# A nanobody against a Streptomyces nucleotide-binding protein

The surface this nanobody covers runs from the target's N-terminal helix, along the strand that follows it, to a largely hydrophobic patch on neighbouring strands. The target is a Streptomyces nucleotide-binding protein, annotated as truncated by insertion of ISSav4C, and the sequence here may be a single domain of it.

Target sequence: MLKEIATRFRTREVRSGQVLFEAGQPVTEAYVIAHGRFTRYTAGKYGEEETIGVVTDGDQMGDEAIGQSDPLWLSSVRAETAGVVLVLPWDVVTEFTERVPSLAAHLVGLR

Starting nanobody: EVQLVESGGGLVQAGGSLRLSCVASGITDGLLVVAWYRQPPGNERDWVATIDTEEIVYADSVKGRFTVSRDNAKNTLYLQMNSLEPEDTATYYCWDILRDIWGQGTLVTVSS

Backbone model:
């Protein structure tokens, strides 16, 4: 079971300063950070950038959108260092969460 | 229970080679999405390499000197380290990323 989903992850290198996703964009993939330091941020009331937090090795993003219809990112993430993320396409996330509810709970438990 | 055990560390002179092993027990699916890390004495962990089922990505500091390989029949991941330098001195760890399991580490000391 874990082997089946593990083979669907793909490694993606990211460069310092690269925006991984922006608030309001469709969630088209989920991420697990293999390496790197990333800033999570959103727009403030007057359009300024407001930092929400830092995510790093072992953190996951997109799992919060599991079960939602046409989910959108609620915040933005930008790499502060070069790094590596593991990427899972959203249609794969949906496929496995429908077939294997315990796997969805496992991924959610990683947060 | 699932455990990762690193081995193969030791004392080696600069320019030498070592092969580290990461053996997984308590799993049937194998080591599929894994990273090697190292922690130099008194310093933070440094990323060394990440391997998924299709490709391997290395840190710039080890490219061309270190090679990751996998033996699925033995649930073992290897790190072949060549042309070792004193700055490679560290405790080396493997990390099963999806299971979020770390080994206890194996010490590599590279003398000048």

All structures and binding outcomes here are computed, and none comes from an experiment. Numbering is sequential along each chain and follows no antibody scheme.

At the start, the binder's CDR1 lies against target Lys3 and Ala6 in the helix, and CDR2 follows the target strand from Arg10 to Glu13. CDR3 and the binder's framework residues Tyr37 and Trp47 cover the patch around target Ala34, Val84 and Leu86, with CDR3 also reaching the helix. Each variant is made from the best design so far and compared with it.

## The helix and the strand beside it

Leu32→Arg/Val57→Phe/Leu98→Thr alters all three binder loops. Leu32 rests on target Lys3 and Ala6, Val57 on target Glu13 and Val84, and Leu98 on target Ala6 and Phe9. Predicted affinity decreases sharply, and no reliable complex emerges. Disturbed hydrophobic packing is a plausible cause, but no single edit can be blamed.

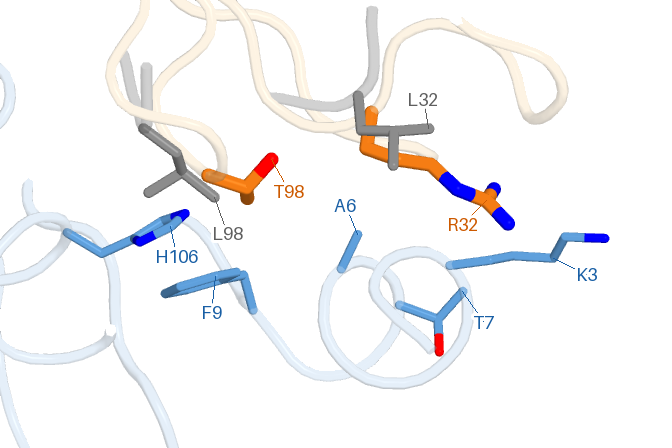
Leu32→Arg and Leu98→Thr, with old side chains gray, new ones orange, and target residues including Lys3, Ala6 and Phe9 blue. These views use one predicted model apiece and draw its polar contacts as dashes; a bond that most other predictions lack is treated as absent in the text.

In Val34→Tyr/Glu54→Asp, the binder's valine has no stable target contact, while its glutamate lies against target Arg10. Computed binding goes down steeply. The binder cannot be placed with confidence, so contacts offer no explanation, though a bulky tyrosine might disturb the nanobody's own packing.

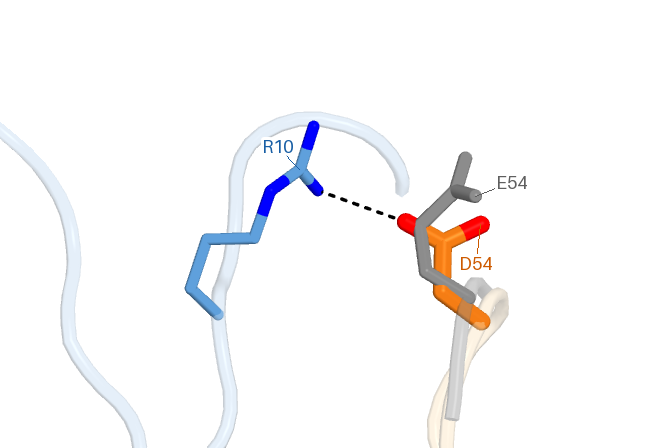
Glu54→Asp beside target Arg10.

Leu32→Ser changes only the leucine over target Lys3 and Ala6. It is predicted to be severely damaging, again leaving no dependable binding mode. Serine probably offers too little aliphatic surface to cover the helix or support the loop.

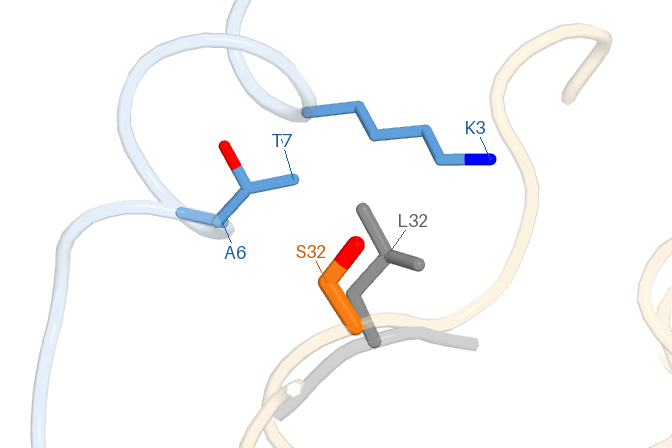
Leu32→Ser with target Lys3, Ala6 and Thr7.

## Where the helix meets the sheet

Val33→Leu enlarges a binder side chain lying between target Ala6 and Leu86. The edit is predicted to be neutral and is not kept. Leucine also reaches target Phe9, and binder Leu98 picks up target Leu2, so there seems to be room for more packing but little reward for it alone.

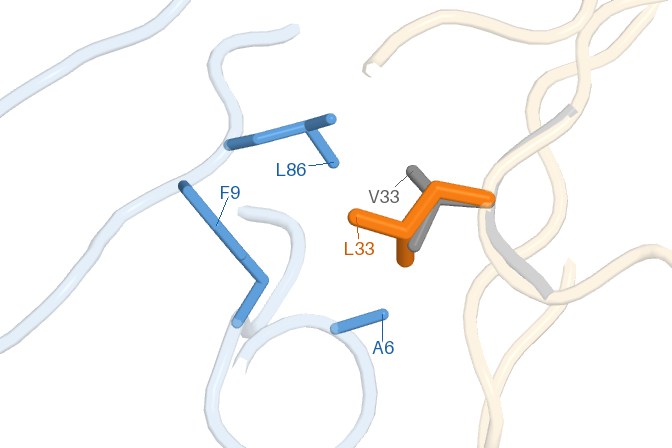
Val33→Leu among target Ala6, Phe9 and Leu86.

Val33→Leu/Asp100→Gln pairs that edit with one at a CDR3 aspartate that has no steady partner. Predicted affinity increases, and this becomes the best design so far. Leu33 packs as before, while Gln100 hydrogen-bonds to the backbone of target Gly58. Since Leu33 alone makes little difference, the longer, uncharged glutamine probably supplies the gain, perhaps with the leucine's help.

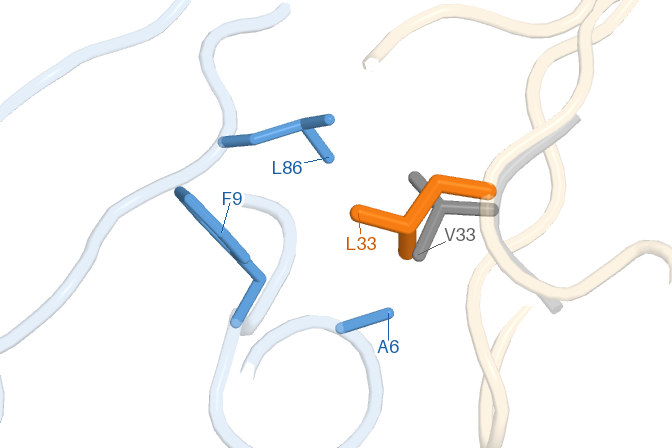
Val33→Leu in the paired variant, with target Ala6, Phe9 and Leu86.

## The loops along the target's N-terminal segment

Thr53→Ser removes a methyl group from the CDR2 residue touching target Thr7. Computed binding holds level, and the edit is set aside. Serine hydrogen-bonds to target Arg10 and the Thr7 backbone, apparently an even exchange for the lost packing.

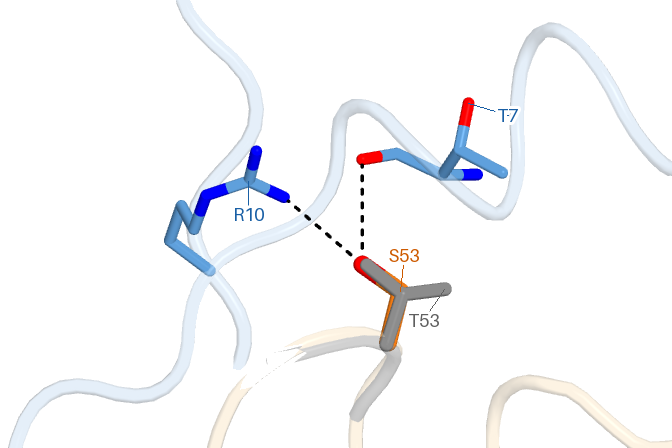
Thr53→Ser with target Thr7 and Arg10.

Arg99→Gly removes the CDR3 side chain that leans on target Leu2. This is predicted to be tolerated, though it is not carried forward. Glycine makes no lasting contact, suggesting that the arginine contributes little.

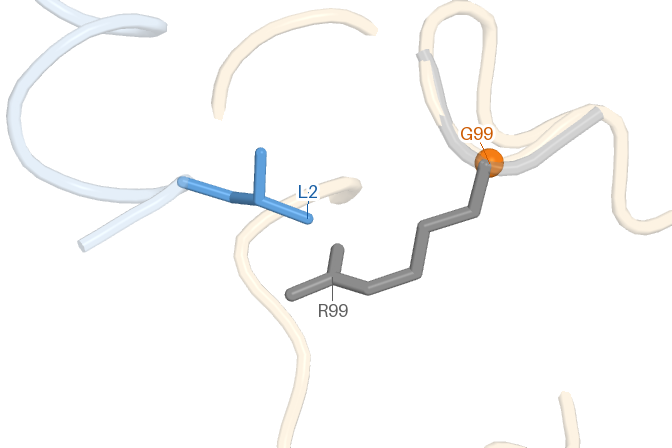
Arg99→Gly near target Leu2.

Asp52→Tyr/Thr53→Ala/Glu54→Thr rewrites the middle of CDR2. Binder Asp52 hydrogen-bonds to the side chain and backbone of target Thr11, Thr53 touches target Thr7, and Glu54 forms a salt bridge with target Arg10. The combination is predicted to be strongly deleterious, with no trustworthy docked structure. Losing those polar interactions while adding a large ring may be the cause, but the effects cannot be separated.

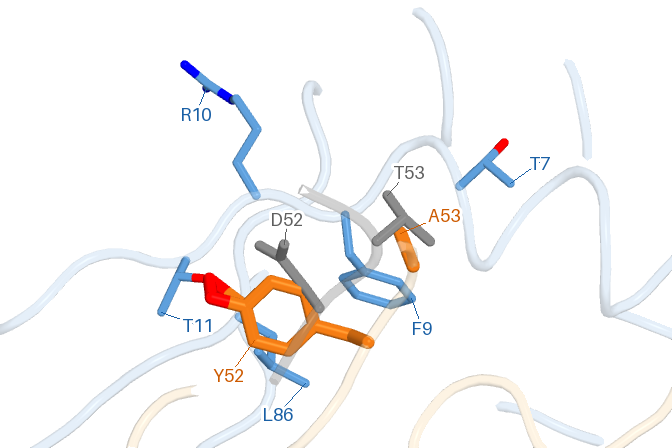
Asp52→Tyr and Thr53→Ala near target Thr7, Arg10 and Thr11.

Asp29→Ser/Leu32→Met/Leu33→Ile falls within CDR1. Binder Asp29 touches target Lys3 and hydrogen-bonds to its backbone, while the two leucines together cover target Lys3, Ala6, Phe9 and Leu86. Predicted affinity is essentially unchanged, so the variant is dropped. Ser29 still touches Lys3 without the hydrogen bond, and Met32 and Ile33 keep the leucines' partners. Aliphatic character seems to matter more here than exact shape.

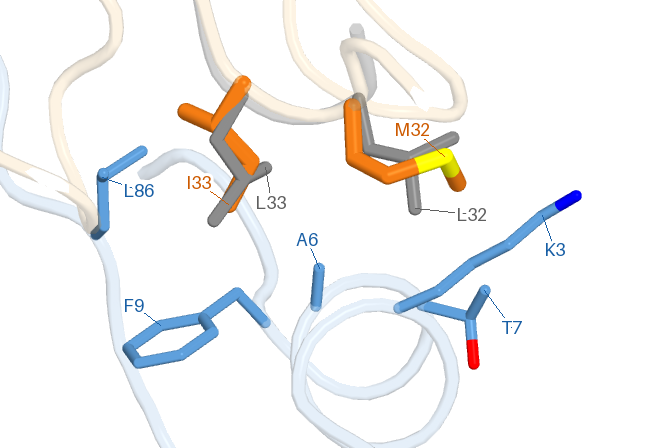
Leu32→Met and Leu33→Ile with target Lys3, Ala6, Phe9 and Leu86.

Leu32→Arg/Asp52→Ser replaces the leucine on target Lys3 and Ala6 and the aspartate bonded to target Thr11. The pair is predicted to be neutral and is not retained. Arg32 preserves the helix contacts, presumably through its aliphatic stem, despite bringing positive charge near Lys3. Ser52 bonds to the Thr11 side chain, and binder Glu55 settles against that threonine. Arginine at 32 is therefore unlikely to explain the earlier triple edit's collapse by itself.

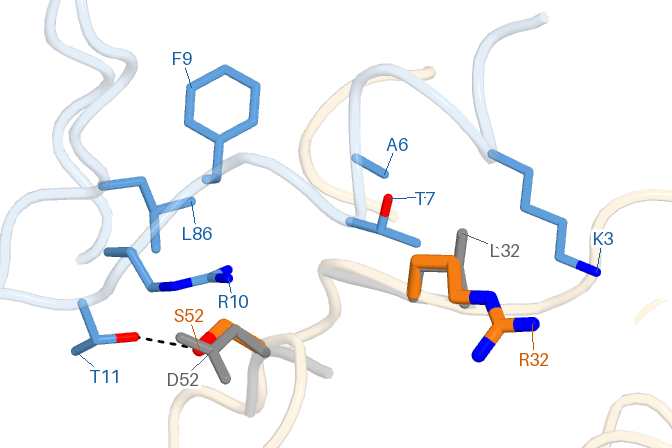
Leu32→Arg and Asp52→Ser with target Lys3, Ala6 and Thr11.

Asp29→Ile puts a hydrophobic residue in place of the one bonded to the backbone of target Lys3. Computed binding hardly moves, and the aspartate stays. Ile29 finds no steady partner, and binder Leu32 loses its helix contacts too. This edge appears adaptable, so the damage from serine at 32 may involve more than lost target contact.

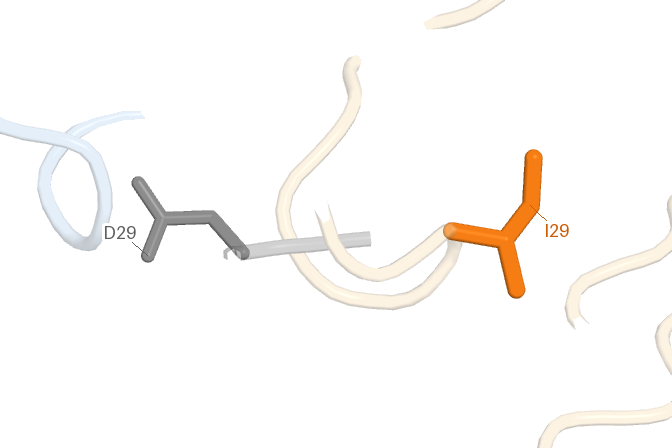
Asp29→Ile, with the old binder laid onto the new pose and no target residue near enough to draw.

## The CDR2 contact with the strand, and its surroundings

Leu32→Ile/Asp52→Ser/Thr53→Ser changes the binder's contacts with target Lys3 and Ala6, with Thr11, and with Thr7, respectively. The set is predicted to be advantageous, and all three edits are carried forward. Ile32 extends its packing to target Thr7, which Ser53 now only grazes, and Ser52 hydrogen-bonds to target Thr11. Binder Glu55 moves against Thr11, while Glu54 leaves target Arg10. Broader helix coverage and a slimmer CDR2 may both help, but no edit is isolated.

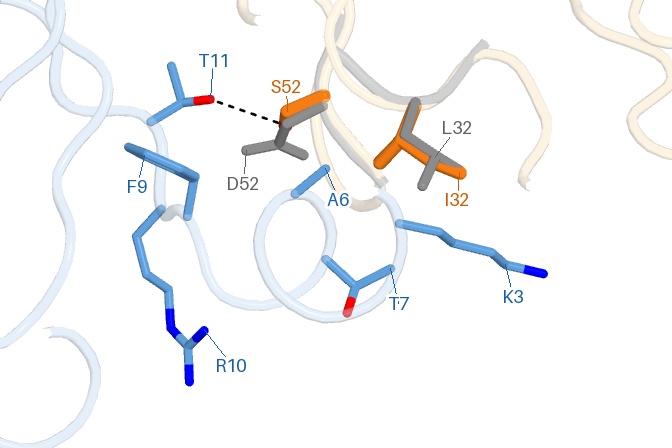
Leu32→Ile and Asp52→Ser with target Lys3, Ala6, Thr7 and Thr11.

Glu54→Asp shortens a binder side chain that now has no stable contact. Computed binding goes up, making this the best design so far. Asp54 lies against target Arg10 and hydrogen-bonds to the backbone and side chain of Thr11, while binder Ser53 gains a bond to the target's Thr7 backbone. The short carboxylate seems to take over the role of the former Asp52. Its earlier appearance in a damaging variant may reflect the accompanying Tyr34, or a CDR2 in which Asp52 still held that site.

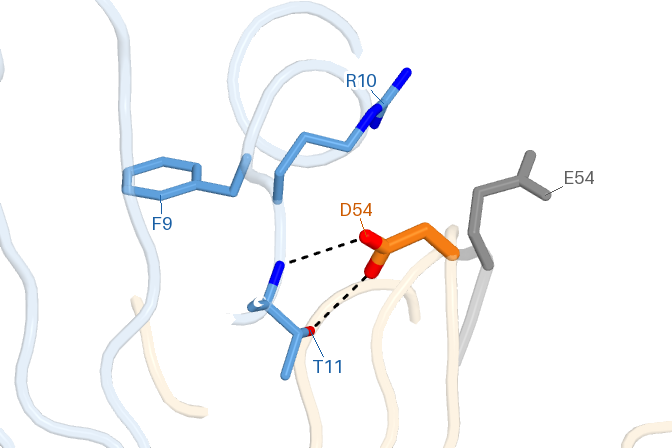
Glu54→Asp with target Phe9, Arg10 and Thr11.

Leu31→Ile alters a CDR1 residue with no steady hold on the target. It is predicted to be neutral and is not adopted. Isoleucine likewise stays out of the interface, and a new bond from binder Asp29 to the backbone of target Met1 apparently adds little.

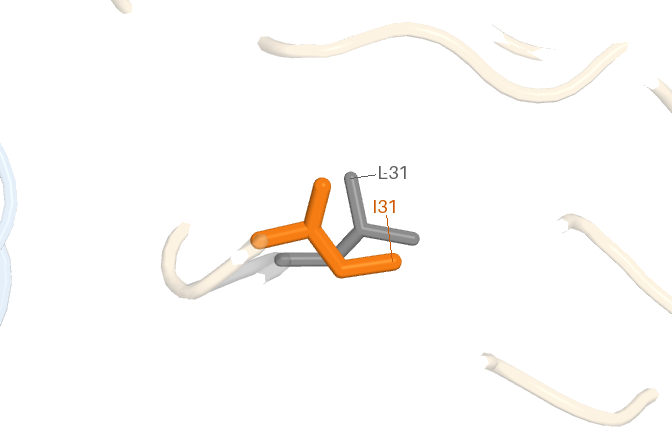
Leu31→Ile, with no target residue close enough to show.

In Asp29→Ser/Glu55→Pro, the binder's aspartate touches target Lys3, and its glutamate rests on target Thr11 near the like-charged Glu13. Predicted affinity decreases, and the variant is discarded. Ser29 keeps the Lys3 contact, and Pro55 touches Thr11 and bonds to it through the backbone, but binder Asp54 loses its hydrogen bonds to Thr11. Since Ser29 is tolerated in another combination, the likelier cause is proline reshaping the loop.

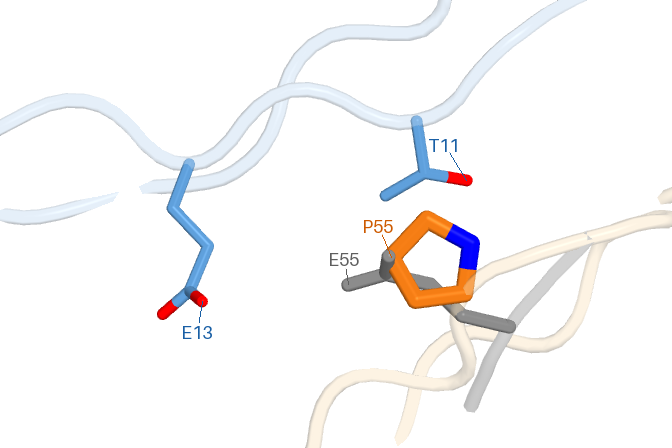
Glu55→Pro with target Thr11 and Glu13.

Thr28→Asp adds a charge at a CDR1 position lacking any stable target contact. Computed binding stays about the same, and threonine is retained. The aspartate finds no partner either, probably because it faces solvent.

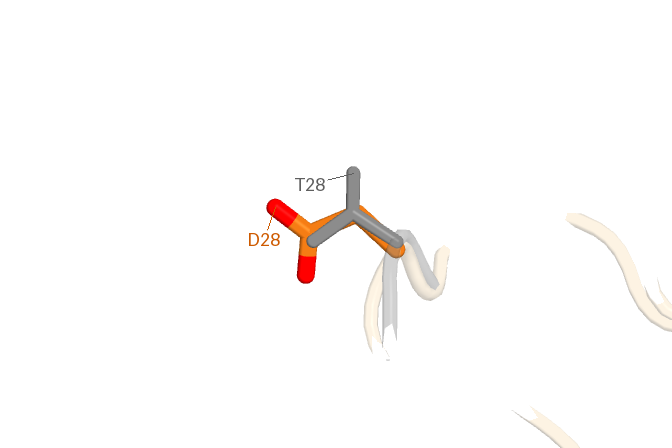
Thr28→Asp, with no target residue within drawing range.

Asp54→Gln/Leu98→Ile replaces the binder aspartate on target Arg10 and Thr11 and the leucine on target Leu2, Ala6 and Phe9. The pair is predicted to be highly deleterious and is rejected. Gln54 makes no stable contact and Ile98 no longer reaches Ala6, while a new bond from binder Glu55 to target Thr11 fails to compensate. Losing the Asp54 hydrogen bonds probably matters, as in the proline variant, though Ile98 may share the blame.

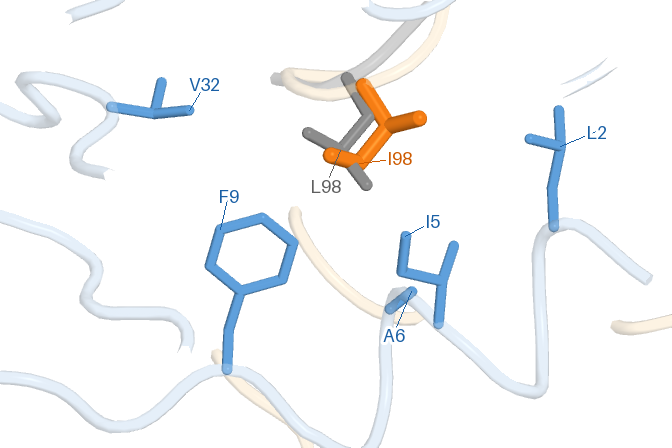
Leu98→Ile among target Leu2, Ile5, Ala6, Phe9 and Val32.

## The whole interface

The best design overall carries Leu32→Ile/Val33→Leu/Asp52→Ser/Thr53→Ser/Glu54→Asp/Asp100→Gln. Its predicted binding is far better than that of the starting nanobody, and its interface is modelled with confidence.

Final nanobody: EVQLVESGGGLVQAGGSLRLSCVASGITDGLILVAWYRQPPGNERDWVATISSDEIVYADSVKGRFTVSRDNAKNTLYLQMNSLEPEDTATYYCWDILRQIWGQGTLVTVSS

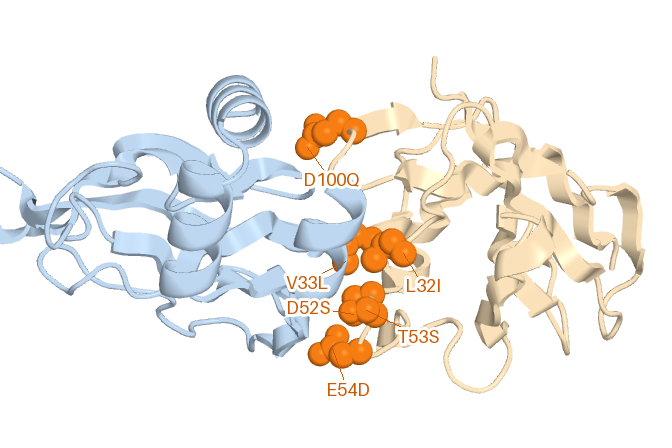
The final complex, with the target pale blue, the binder pale orange, and side chains that differ from the start as orange spheres.

The predictions favor aliphatic side chains at binder positions 32, 33 and 98, covering the target's helix around Ala6 together with Phe9 and Leu86. Along the strand they favor short polar residues, with serines at binder 52 and 53 and an aspartate at 54 that bonds to both the backbone and side chain of target Thr11. They also favor glutamine at binder 100, reaching the backbone of target Gly58. Binder Tyr37, Trp47, Thr50, Trp95 and Ile97 cover the neighbouring patch, but they are never varied, so their preferences are unknown.

Binder positions 28, 29, 31 and 99 appear permissive. The predictions argue against serine at 32 and against CDR2 changes that pull Asp54 off target Thr11. Aromatic residues at 34, 52 or 57 and replacements for Leu98 also call for caution, although each appears only alongside other edits.